# Side chains at the interface between a minibinder and a Mut7-C domain protein

A tryptophan, flanked in sequence by a tyrosine and a methionine, lies on a strand of the target studied here, a Mut7-C RNAse domain-containing protein from Methanomicrobiales. The binder was a miniprotein of 73 residues.

Target sequence, possibly one domain of the full protein: MTHEPRFLVDRMLGPLTRYLRLLGYDTGSADSLPPGNPKEDTNLLQWAEREERILLTRDRELAGRAGGRGFYIGEKEILDQLAFLKERGLIDLSVRLIRCSICNSLLEDAPEEEIRGADYAPTGERGPTFRWCPSCRRLYWMGSHTDDIIGRIDTLNQRSE

Starting binder sequence: QKKYRFLLSNGDILDVEVTELFGLYIFEITIKKKDSEEEKRIIFLSPDLKDLEDFIEQFEKNNGVTATKIKKQ

Backbone model:
């Protein structure tokens, strides 16, 4: 049974949302809510509880109100934020084209007509596997050297658990 | 983090956004047709910024166009 954690990220952590989705995690974002709502914090807490999401925030008070479901993120750099989550066992650092980084939809195998119309994709070699966001109508693929990047992510894991 | 706009010789626009994370570049490319509201959107990832140049060159070849970079104001 696969019960990967699901996240909700506050407005101050916008870039983290995209990267958690790139790592394959279902990640909601406060950016999907109208800005300037004085009840935003309460709405985030209710959303996280309703959908059983881990709330990630730069606001210590909000993290505390979320209890065991909330994590304060004090790191400023994205790699440090991801390392923090990895060290707590919340994520794996593997790039998996499973979720659209923009809209959170599940990616699908790309339709043949979309691949065919994208003759600008890598040519002359066995092409990469193409993925597709049906909501955003975006084509995704991995370049030929991304294995090196995954190895660099694994180096973060070697920082003694 | 950086944004580029290319004017294609057929009047279409190619918008590119490049984000760097983990030493990995995320290229978000939007192809805007001159006479259509339809946009095609592409994301690919590579550790090498040169892959964007190769993409543009291949795009030019495959579509029979010339891309001229213009800076966004």
């Amino acid at each position: 049974m696969t019960h990967e954690p699901r996240f909700l990220v506050d407005r101050m952590l916008g870039p983290l949302t995209r990267y958690l989705r790139l790592l394959g995690y279902d990640t909601g974002s406060a950016d999907s809510l109208p800005p300037g709502n004085p009840k935003e914090d309460t709405n985030l807490l209710q959303w996280a509880e309703r959908e059983e999401r881990i709330l990630l925030t730069r606001d210590r008070e909000l993290a505390g109100r979320a209890g065991g479901r909330g994590f304060y993120i004090g790191e400023k750099e994205i790699l440090d934020q991801l390392a923090f989550l990895k060290e707590r066992g919340l994520i794996d650092l593997s790039v998996r084209l499973i979720r659209c980084s923009i809209c959170n939809s599940l990616l699908e195998d790309a339709p043949e007509e979309e691949i065919r119309g994208a003759d600008y994709a890598p040519t002359g070699e066995r092409g990469p596997t193409f993925r597709w966001c049906p909501s955003c109508r975006r084509l995704y693929w991995m370049g030929s050297h991304t294995d090196d990047i995954i190895g660099r992510i694994d180096t973060l894991n070697q920082r003694s658990e | 983090q950086k944004k580029y706009r290319f004017l294609l010789s057929n009047g279409d626009i190619l918008d590119v956004e490049v984000t760097e994370l983990f030493g990995l570049y995320i290229f978000e490319i939007t192809i805007k047709k001159k006479d259509s509201e339809e946009e095609k959107r592409i994301i690919f990832l590579s550790p090498d910024l040169k892959d964007l140049e190769d993409f543009i060159e291949q795009f030019e070849k495959n579509n029979g166009v010339t891309a001229t970079k213009i800076k966004k104001q």

All structures and changes in binding described below were computed, and none was checked by experiment. In each trial a script made one or two substitutions in the baseline, the best design up to that point, and the variant was compared with it. The starting design, which served as the first baseline, could not be placed on the target with confidence.

## The binder's strands and the loop at position 22

Trial 1 made the substitution L24->I in the binder's third strand, where the leucine had no contacts that could be trusted. Predicted binding was essentially unchanged. The variant's position remained uncertain, so exchanging one aliphatic isomer for another revealed little about this site.

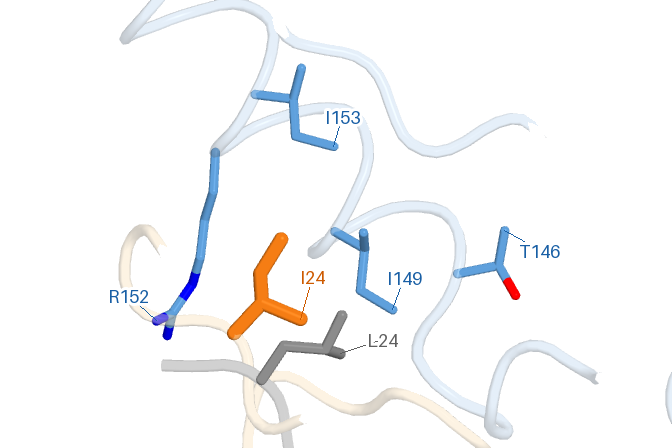
L24->I near target T146, I149 and I153, with the old side chain gray, the new one orange and target residues blue. Each close-up shows one of several predicted models, with close polar atoms joined by dashes; some don't hold up in repeat predictions, and the text doesn't count them.

Trial 2 introduced F22->Q in a binder loop, replacing a phenylalanine whose partners were likewise unknown. No appreciable change in binding was predicted. The complex was still poorly defined, and the preference of this position for polar or nonpolar groups could not be judged.

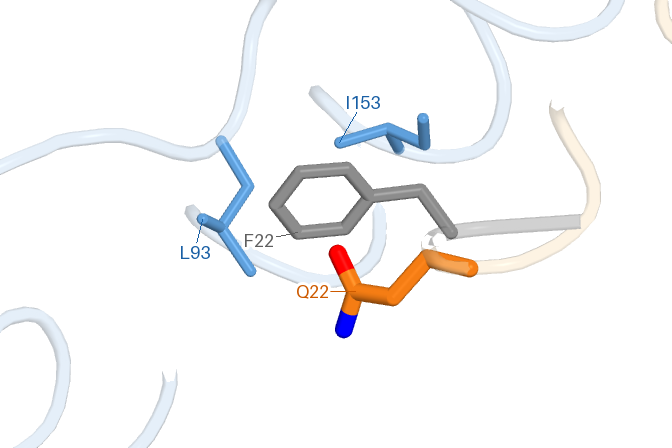
F22->Q near target L93 and I153, with the old binder laid onto the new pose.

In trial 3, I43->T altered the binder's fourth strand, again at a residue with no reliable contacts. The result was a large predicted gain, and the variant became the baseline. The binder now had a defined position, in which T43 hydrogen-bonded to target R138, packed against Y140, and formed backbone hydrogen bonds with L139 and W141. Threonine keeps the branched shape that favors a strand while adding a hydroxyl. It probably suited the polar neighborhood of R138 better than isoleucine, helping the binder and target strands to pair.

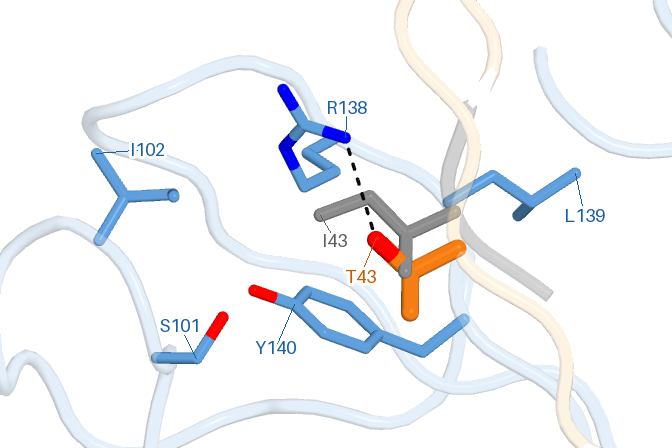
I43->T beside target R138, L139 and Y140.

## The binder's helix and the target's nonpolar surfaces

Trial 4 placed Q58->Y in the binder's helix, where the glutamine had only grazed target Y120. The substitution was predicted to weaken binding and was discarded. Y58 packed against target Y120 and P122, and binder K40 also reached Y120. These added contacts did not explain the loss, a reminder that more contact need not mean a better interface.

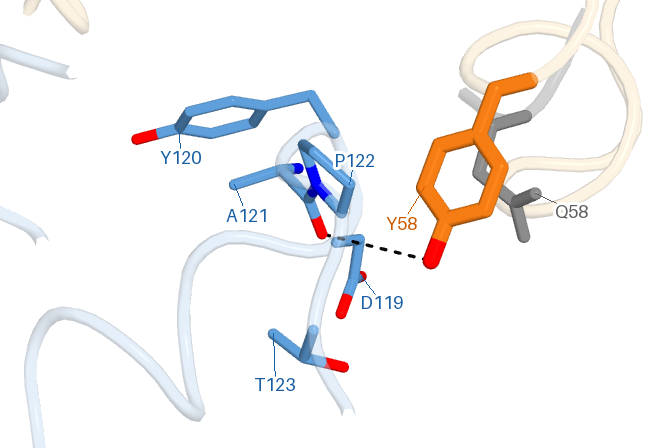
Q58->Y beside target Y120 and P122.

Trial 5 tested F22->L. In the baseline, the phenylalanine lay against target L79, L82 and L93. Binding was predicted to strengthen, and the leucine was carried forward. It kept L79 and L93, gave up L82 and reached I153. Nearby, binder L21 gained a contact with target L22, while binder T19 lost its packing on target Y19. A smaller, branched side chain may have fitted this aliphatic patch more comfortably than a flat ring.

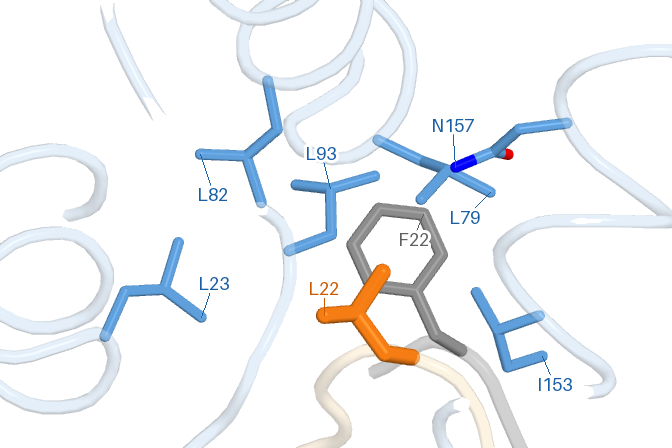
F22->L among target L79, L82, L93 and I153.

The substitution in trial 6 was L49->R, at a helix position with no persistent target contact. It had a neutral predicted effect and was not kept. The arginine found no lasting partner either, which probably explains why so different a side chain was tolerated.

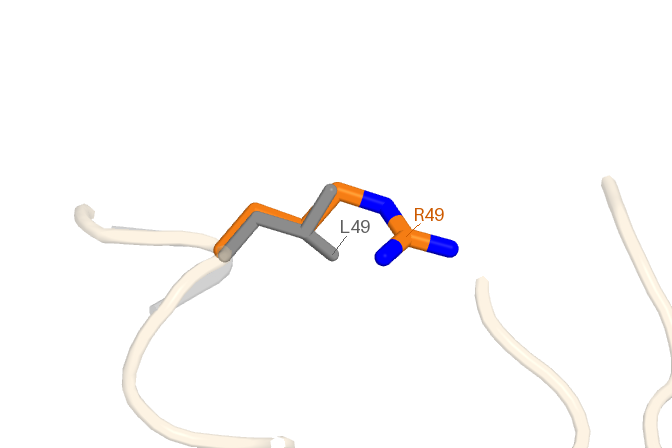
L49->R, with no target residue close enough to be drawn.

Trial 7 introduced L24->Q, replacing a leucine that packed against target T146 and I149. A loss of binding was predicted, and the leucine stayed. Glutamine made no stable contact. Binder P47 also lost target I149 and binder L21 lost target L22, although binder T19 and L45 picked up target Y19 and V95, respectively. The polar amide seemed a poor substitute for a hydrocarbon group on this largely nonpolar surface.

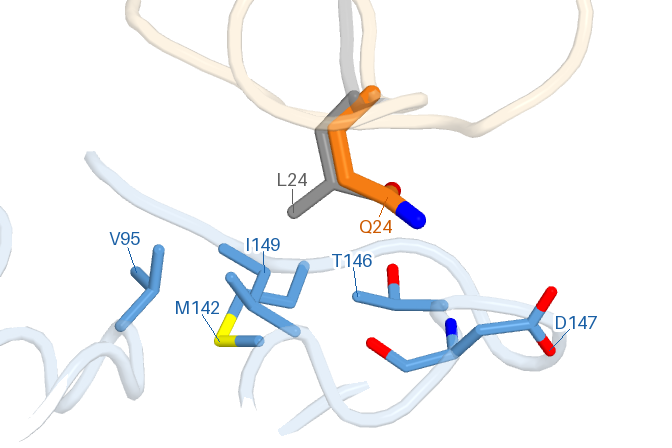
L24->Q near target V95, T146 and I149.

Further along the same strand, trial 8 made I26->L. The isoleucine had rested on both Y19 and L22 of the target. The model predicted weaker binding, so the baseline stood. L26 retained target L22 but not Y19, and binder L22 lost its contact with target L93. Because the isomers have the same size, shape was the likely cause: isoleucine branches closer to the backbone, which favors strands and may have let it reach both partners.

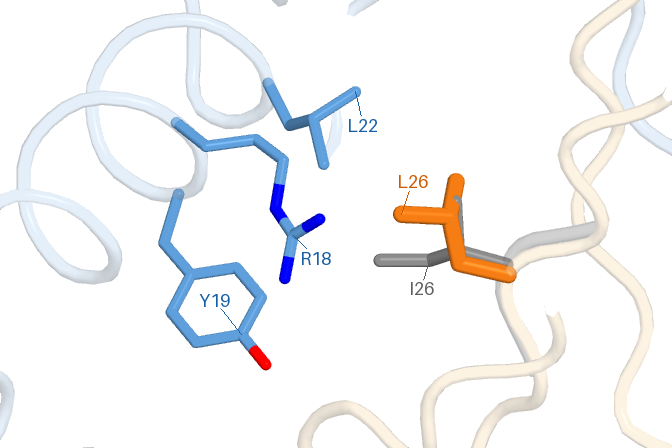
I26->L beside target R18, Y19 and L22.

Trial 9 applied F55->L to a helix residue that packed on target Y120. Predicted binding stayed about level, and the phenylalanine was retained. The leucine touched both Y120 and W141, suggesting that an aliphatic side chain could cover this aromatic surface about as well as a ring.

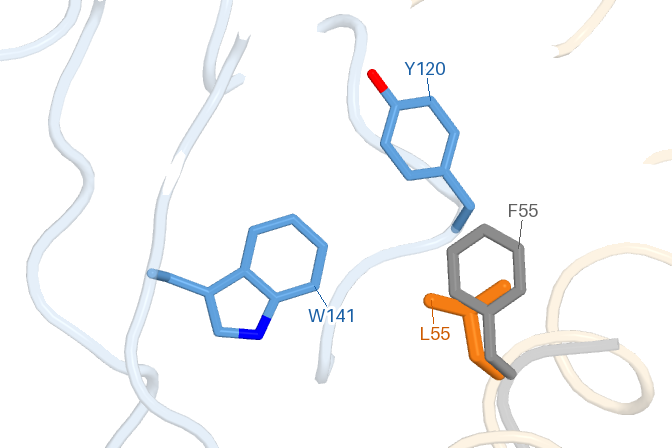
F55->L beside target Y120 and W141.

In trial 10, F44->Y added a hydroxyl to a ring that lay against target W141. Neither a gain nor a loss was predicted, and the baseline was unchanged. Tyrosine made the same contact, and its hydroxyl found no hydrogen-bond partner on the target. The ring common to both residues probably provided what was needed.

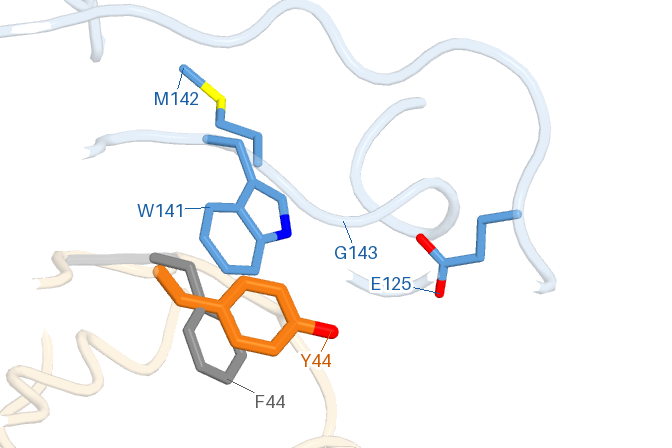
F44->Y near target W141, M142 and G143.

## Binder positions 20 and 22, strand 4 and the helix

Trial 11 combined L22->Y with N62->K. Binder L22 had packed against target L79, L93 and I153, while N62 lay against target D119 and hydrogen-bonded to its backbone. The pair was predicted to weaken binding and was set aside. Y22 kept L79 and L93 and hydrogen-bonded to the L79 backbone, but lost I153. K62 left D119 for the backbone of target A121, and binder L21 lost target L22. A poorer fit of the ring would agree with trial 5, although the two substitutions could not be separated.

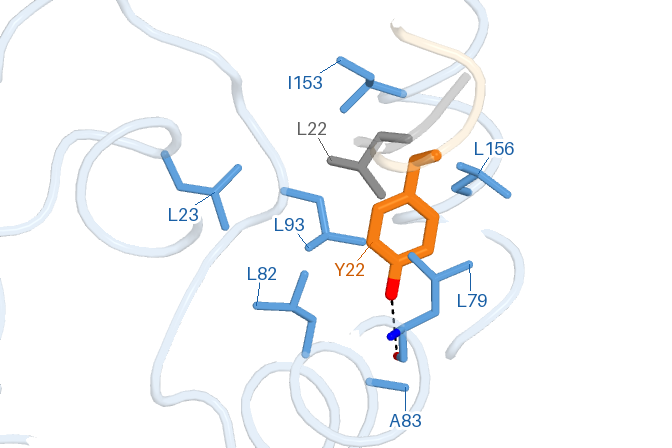
L22->Y among target L79, L93 and I153.

Trial 12 made L22->A alone, shortening the leucine that touched target L79, L93 and I153. The outcome was a predicted loss, so the leucine remained. Alanine contacted L79 and L156 but neither L93 nor I153. Binder P47 gained target R152, and binder L21 again lost target L22. A methyl group was probably too small to fill the patch, which pointed to an intermediate size as the best fit.

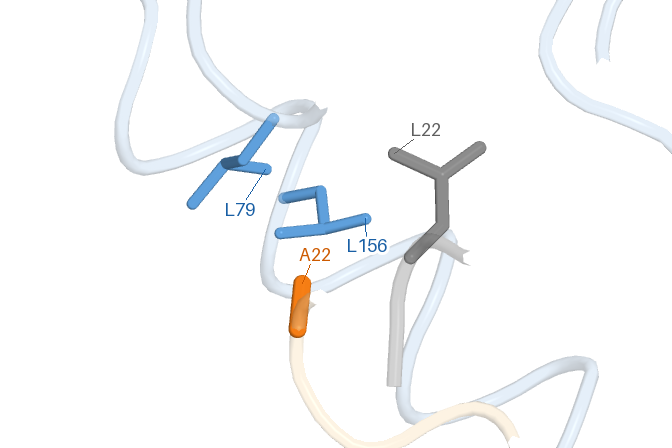
L22->A near target L79 and L156, with the old binder laid onto the new pose.

Trial 13 paired E37->D with I42->V. The loop residue E37 had no steady partner, whereas I42 packed on target Y120 and W141 and hydrogen-bonded to R138 through its backbone. Together the substitutions were expected to weaken binding, and neither was kept. D37 remained unengaged and V42 preserved the same partners, so the contacts gave no explanation. Valine may have covered the rings less fully, but an effect of the shorter acid could not be excluded.

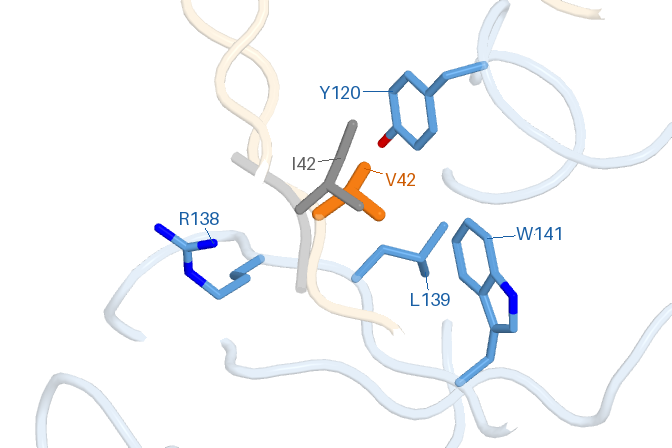
I42->V near target Y120, R138 and W141.

In trial 14, E20->I replaced a residue of the binder's second strand that only brushed target Y19. The computed effect on binding was negligible, leaving the baseline in place. Isoleucine touched Y19 just as lightly, so its nonpolar surface apparently had little to pack against.

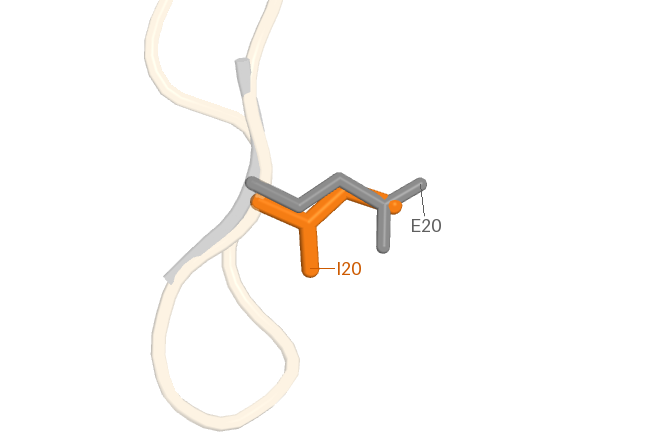
E20->I, with no target residue within drawing range.

Trial 15 joined L22->F to F59->I. Binder L22 had contacted target L79, L93 and I153, and F59 had packed on target Y120. A large loss was predicted, and the variant was dropped. F22 touched L79, L82, L93 and L156 but not I153, while I59 stayed on Y120.

The surroundings shifted as well. Binder L8 packed on target Y120, and binder N10 and D12 hydrogen-bonded to it, while binder I42 lost that contact. Binder R41 lost its hydrogen bond to the target C136 backbone, and binder L21 lost target L22. Trial 5 had already favored leucine at position 22, so the reversal probably contributed. Isoleucine at 59 may have added to the loss by disturbing the packing around Y120, but it was not tested alone.

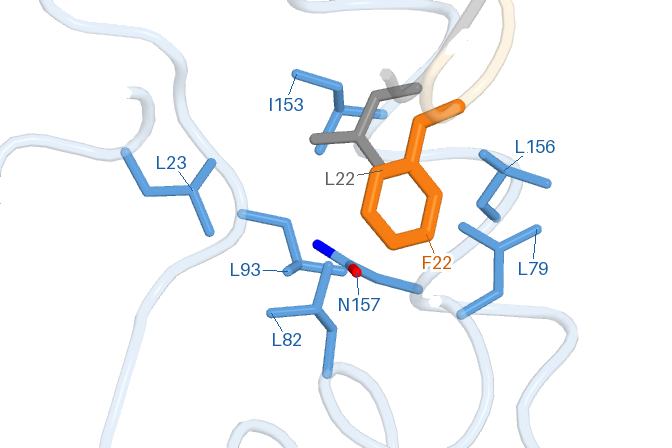
L22->F among target L79, L82, L93 and L156.

Trial 16 introduced E20->D and N62->R. E20 had been in marginal contact with target Y19, and N62 had packed on target D119 and bonded to its backbone. The prediction was for weaker binding, and both original residues stayed. D20 remained marginal. R62 kept the D119 contacts and added a hydrogen bond to the target A121 backbone, but formed no salt bridge, while binder L22 lost target L93. The local contacts did not account for the loss, and neither substitution could be singled out.

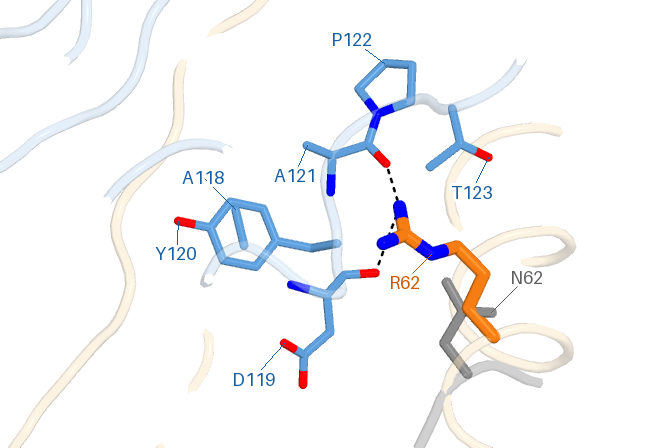
N62->R near target D119, Y120 and A121.

With E20->R, trial 17 reversed the charge of the glutamate that skimmed target Y19. Binding was predicted to stay much the same, and the arginine was not adopted. It touched Y19 only slightly. Together with trial 14, this suggested that position 20 contributed little to the interface.

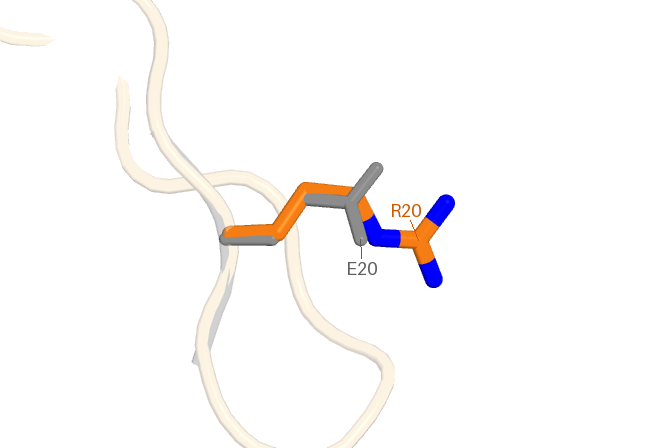
E20->R, with no target residue near enough to appear.

## Binder position 19 and the helix near target Y120

Trial 18 combined T19->D with F59->Y. Binder T19 had scarcely touched target Y19, and F59 had rested on target Y120. The pair gave a predicted gain and became the baseline. D19 formed a salt bridge with target R18, and both hydrogen-bonded to and packed against target Y19. Y59 kept its contact with Y120, and binder L21 gained target V95. A carboxylate suits a neighboring arginine and tyrosine hydroxyl, offering a plausible explanation, but the gain could be credited only to the two substitutions together.

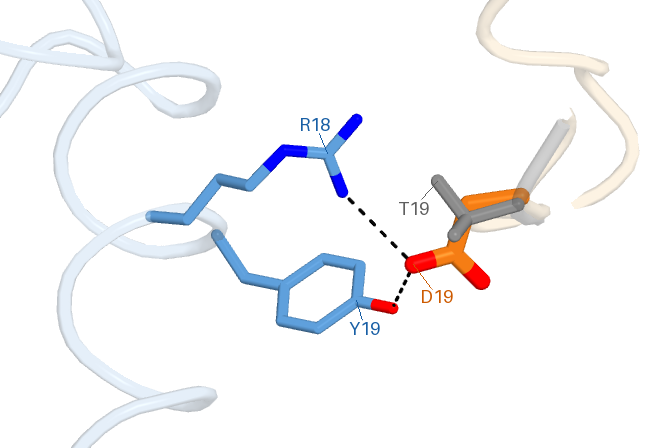
T19->D beside target R18 and Y19.

Trial 19 made N62->K and N63->Y in the helix. N62 had packed against target D119 and hydrogen-bonded to its backbone, while N63 had no lasting contact. Predicted binding was about equal to that of the baseline, which was retained. K62 packed on D119 without the hydrogen bond, Y63 grazed target D119 and Y120, and binder L24 lost target T146. The asparagine's hydrogen bond may therefore have been dispensable, unless the tyrosine compensated for its absence.

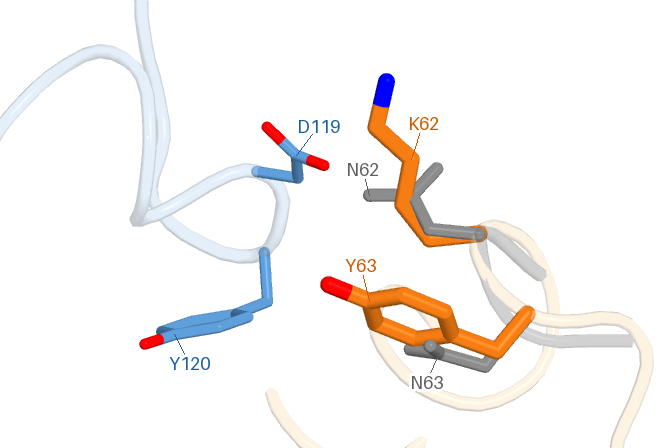
N62->K and N63->Y near target D119 and Y120.

## The resulting interface

The best design was that of trial 18, which carried T19->D, F22->L, I43->T and F59->Y. Its interface was modelled with confidence, and it was predicted to bind far more strongly than the starting design.

Final binder sequence: QKKYRFLLSNGDILDVEVDELLGLYIFEITIKKKDSEEEKRITFLSPDLKDLEDFIEQYEKNNGVTATKIKKQ

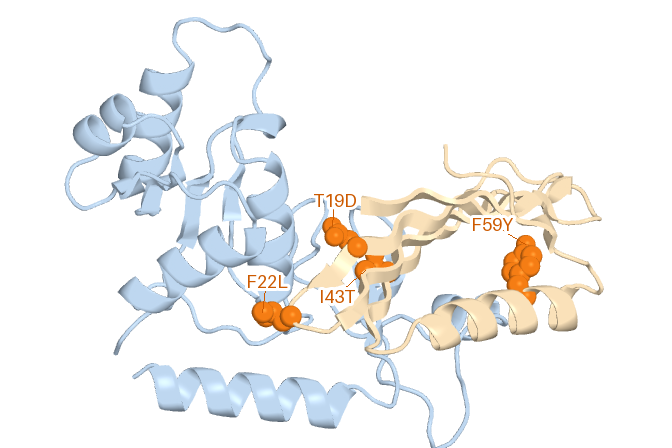
The whole final complex, with the target pale blue, the binder pale orange and side chains that differ from the start as orange spheres.

At the center of the interface, the predictions favored strand pairing, in which binder R41, T43 and L45 formed backbone hydrogen bonds along target L139, W141 and G143. Position 43 was best served by threonine, a small, strand-forming residue able to hydrogen-bond to target R138. Beside this strand, target Y120 and W141 were covered by binder I42, F44, F55 and Y59. Tyrosine at 44 and leucine at 55 were tolerated, whereas valine at 42 and isoleucine at 59 appeared only in pairs with predicted losses.

On the target's nonpolar surfaces, the predictions favored aliphatic side chains of particular sizes and shapes. These were leucine at binder position 22 against target L93 and I153, leucine at 24 against V95, T146 and I149, and isoleucine at 26 against Y19 and L22. At the polar margins, binder D19 and E28 paired with target R18, and binder E38 with target R137, although none of these acids was tested in isolation. Positions 20 and 49 tolerated very different side chains with no predicted benefit. The predictions argued against a ring or an alanine at 22, glutamine at 24, leucine at 26 and tyrosine at 58, and gave no support for a long basic residue at 62.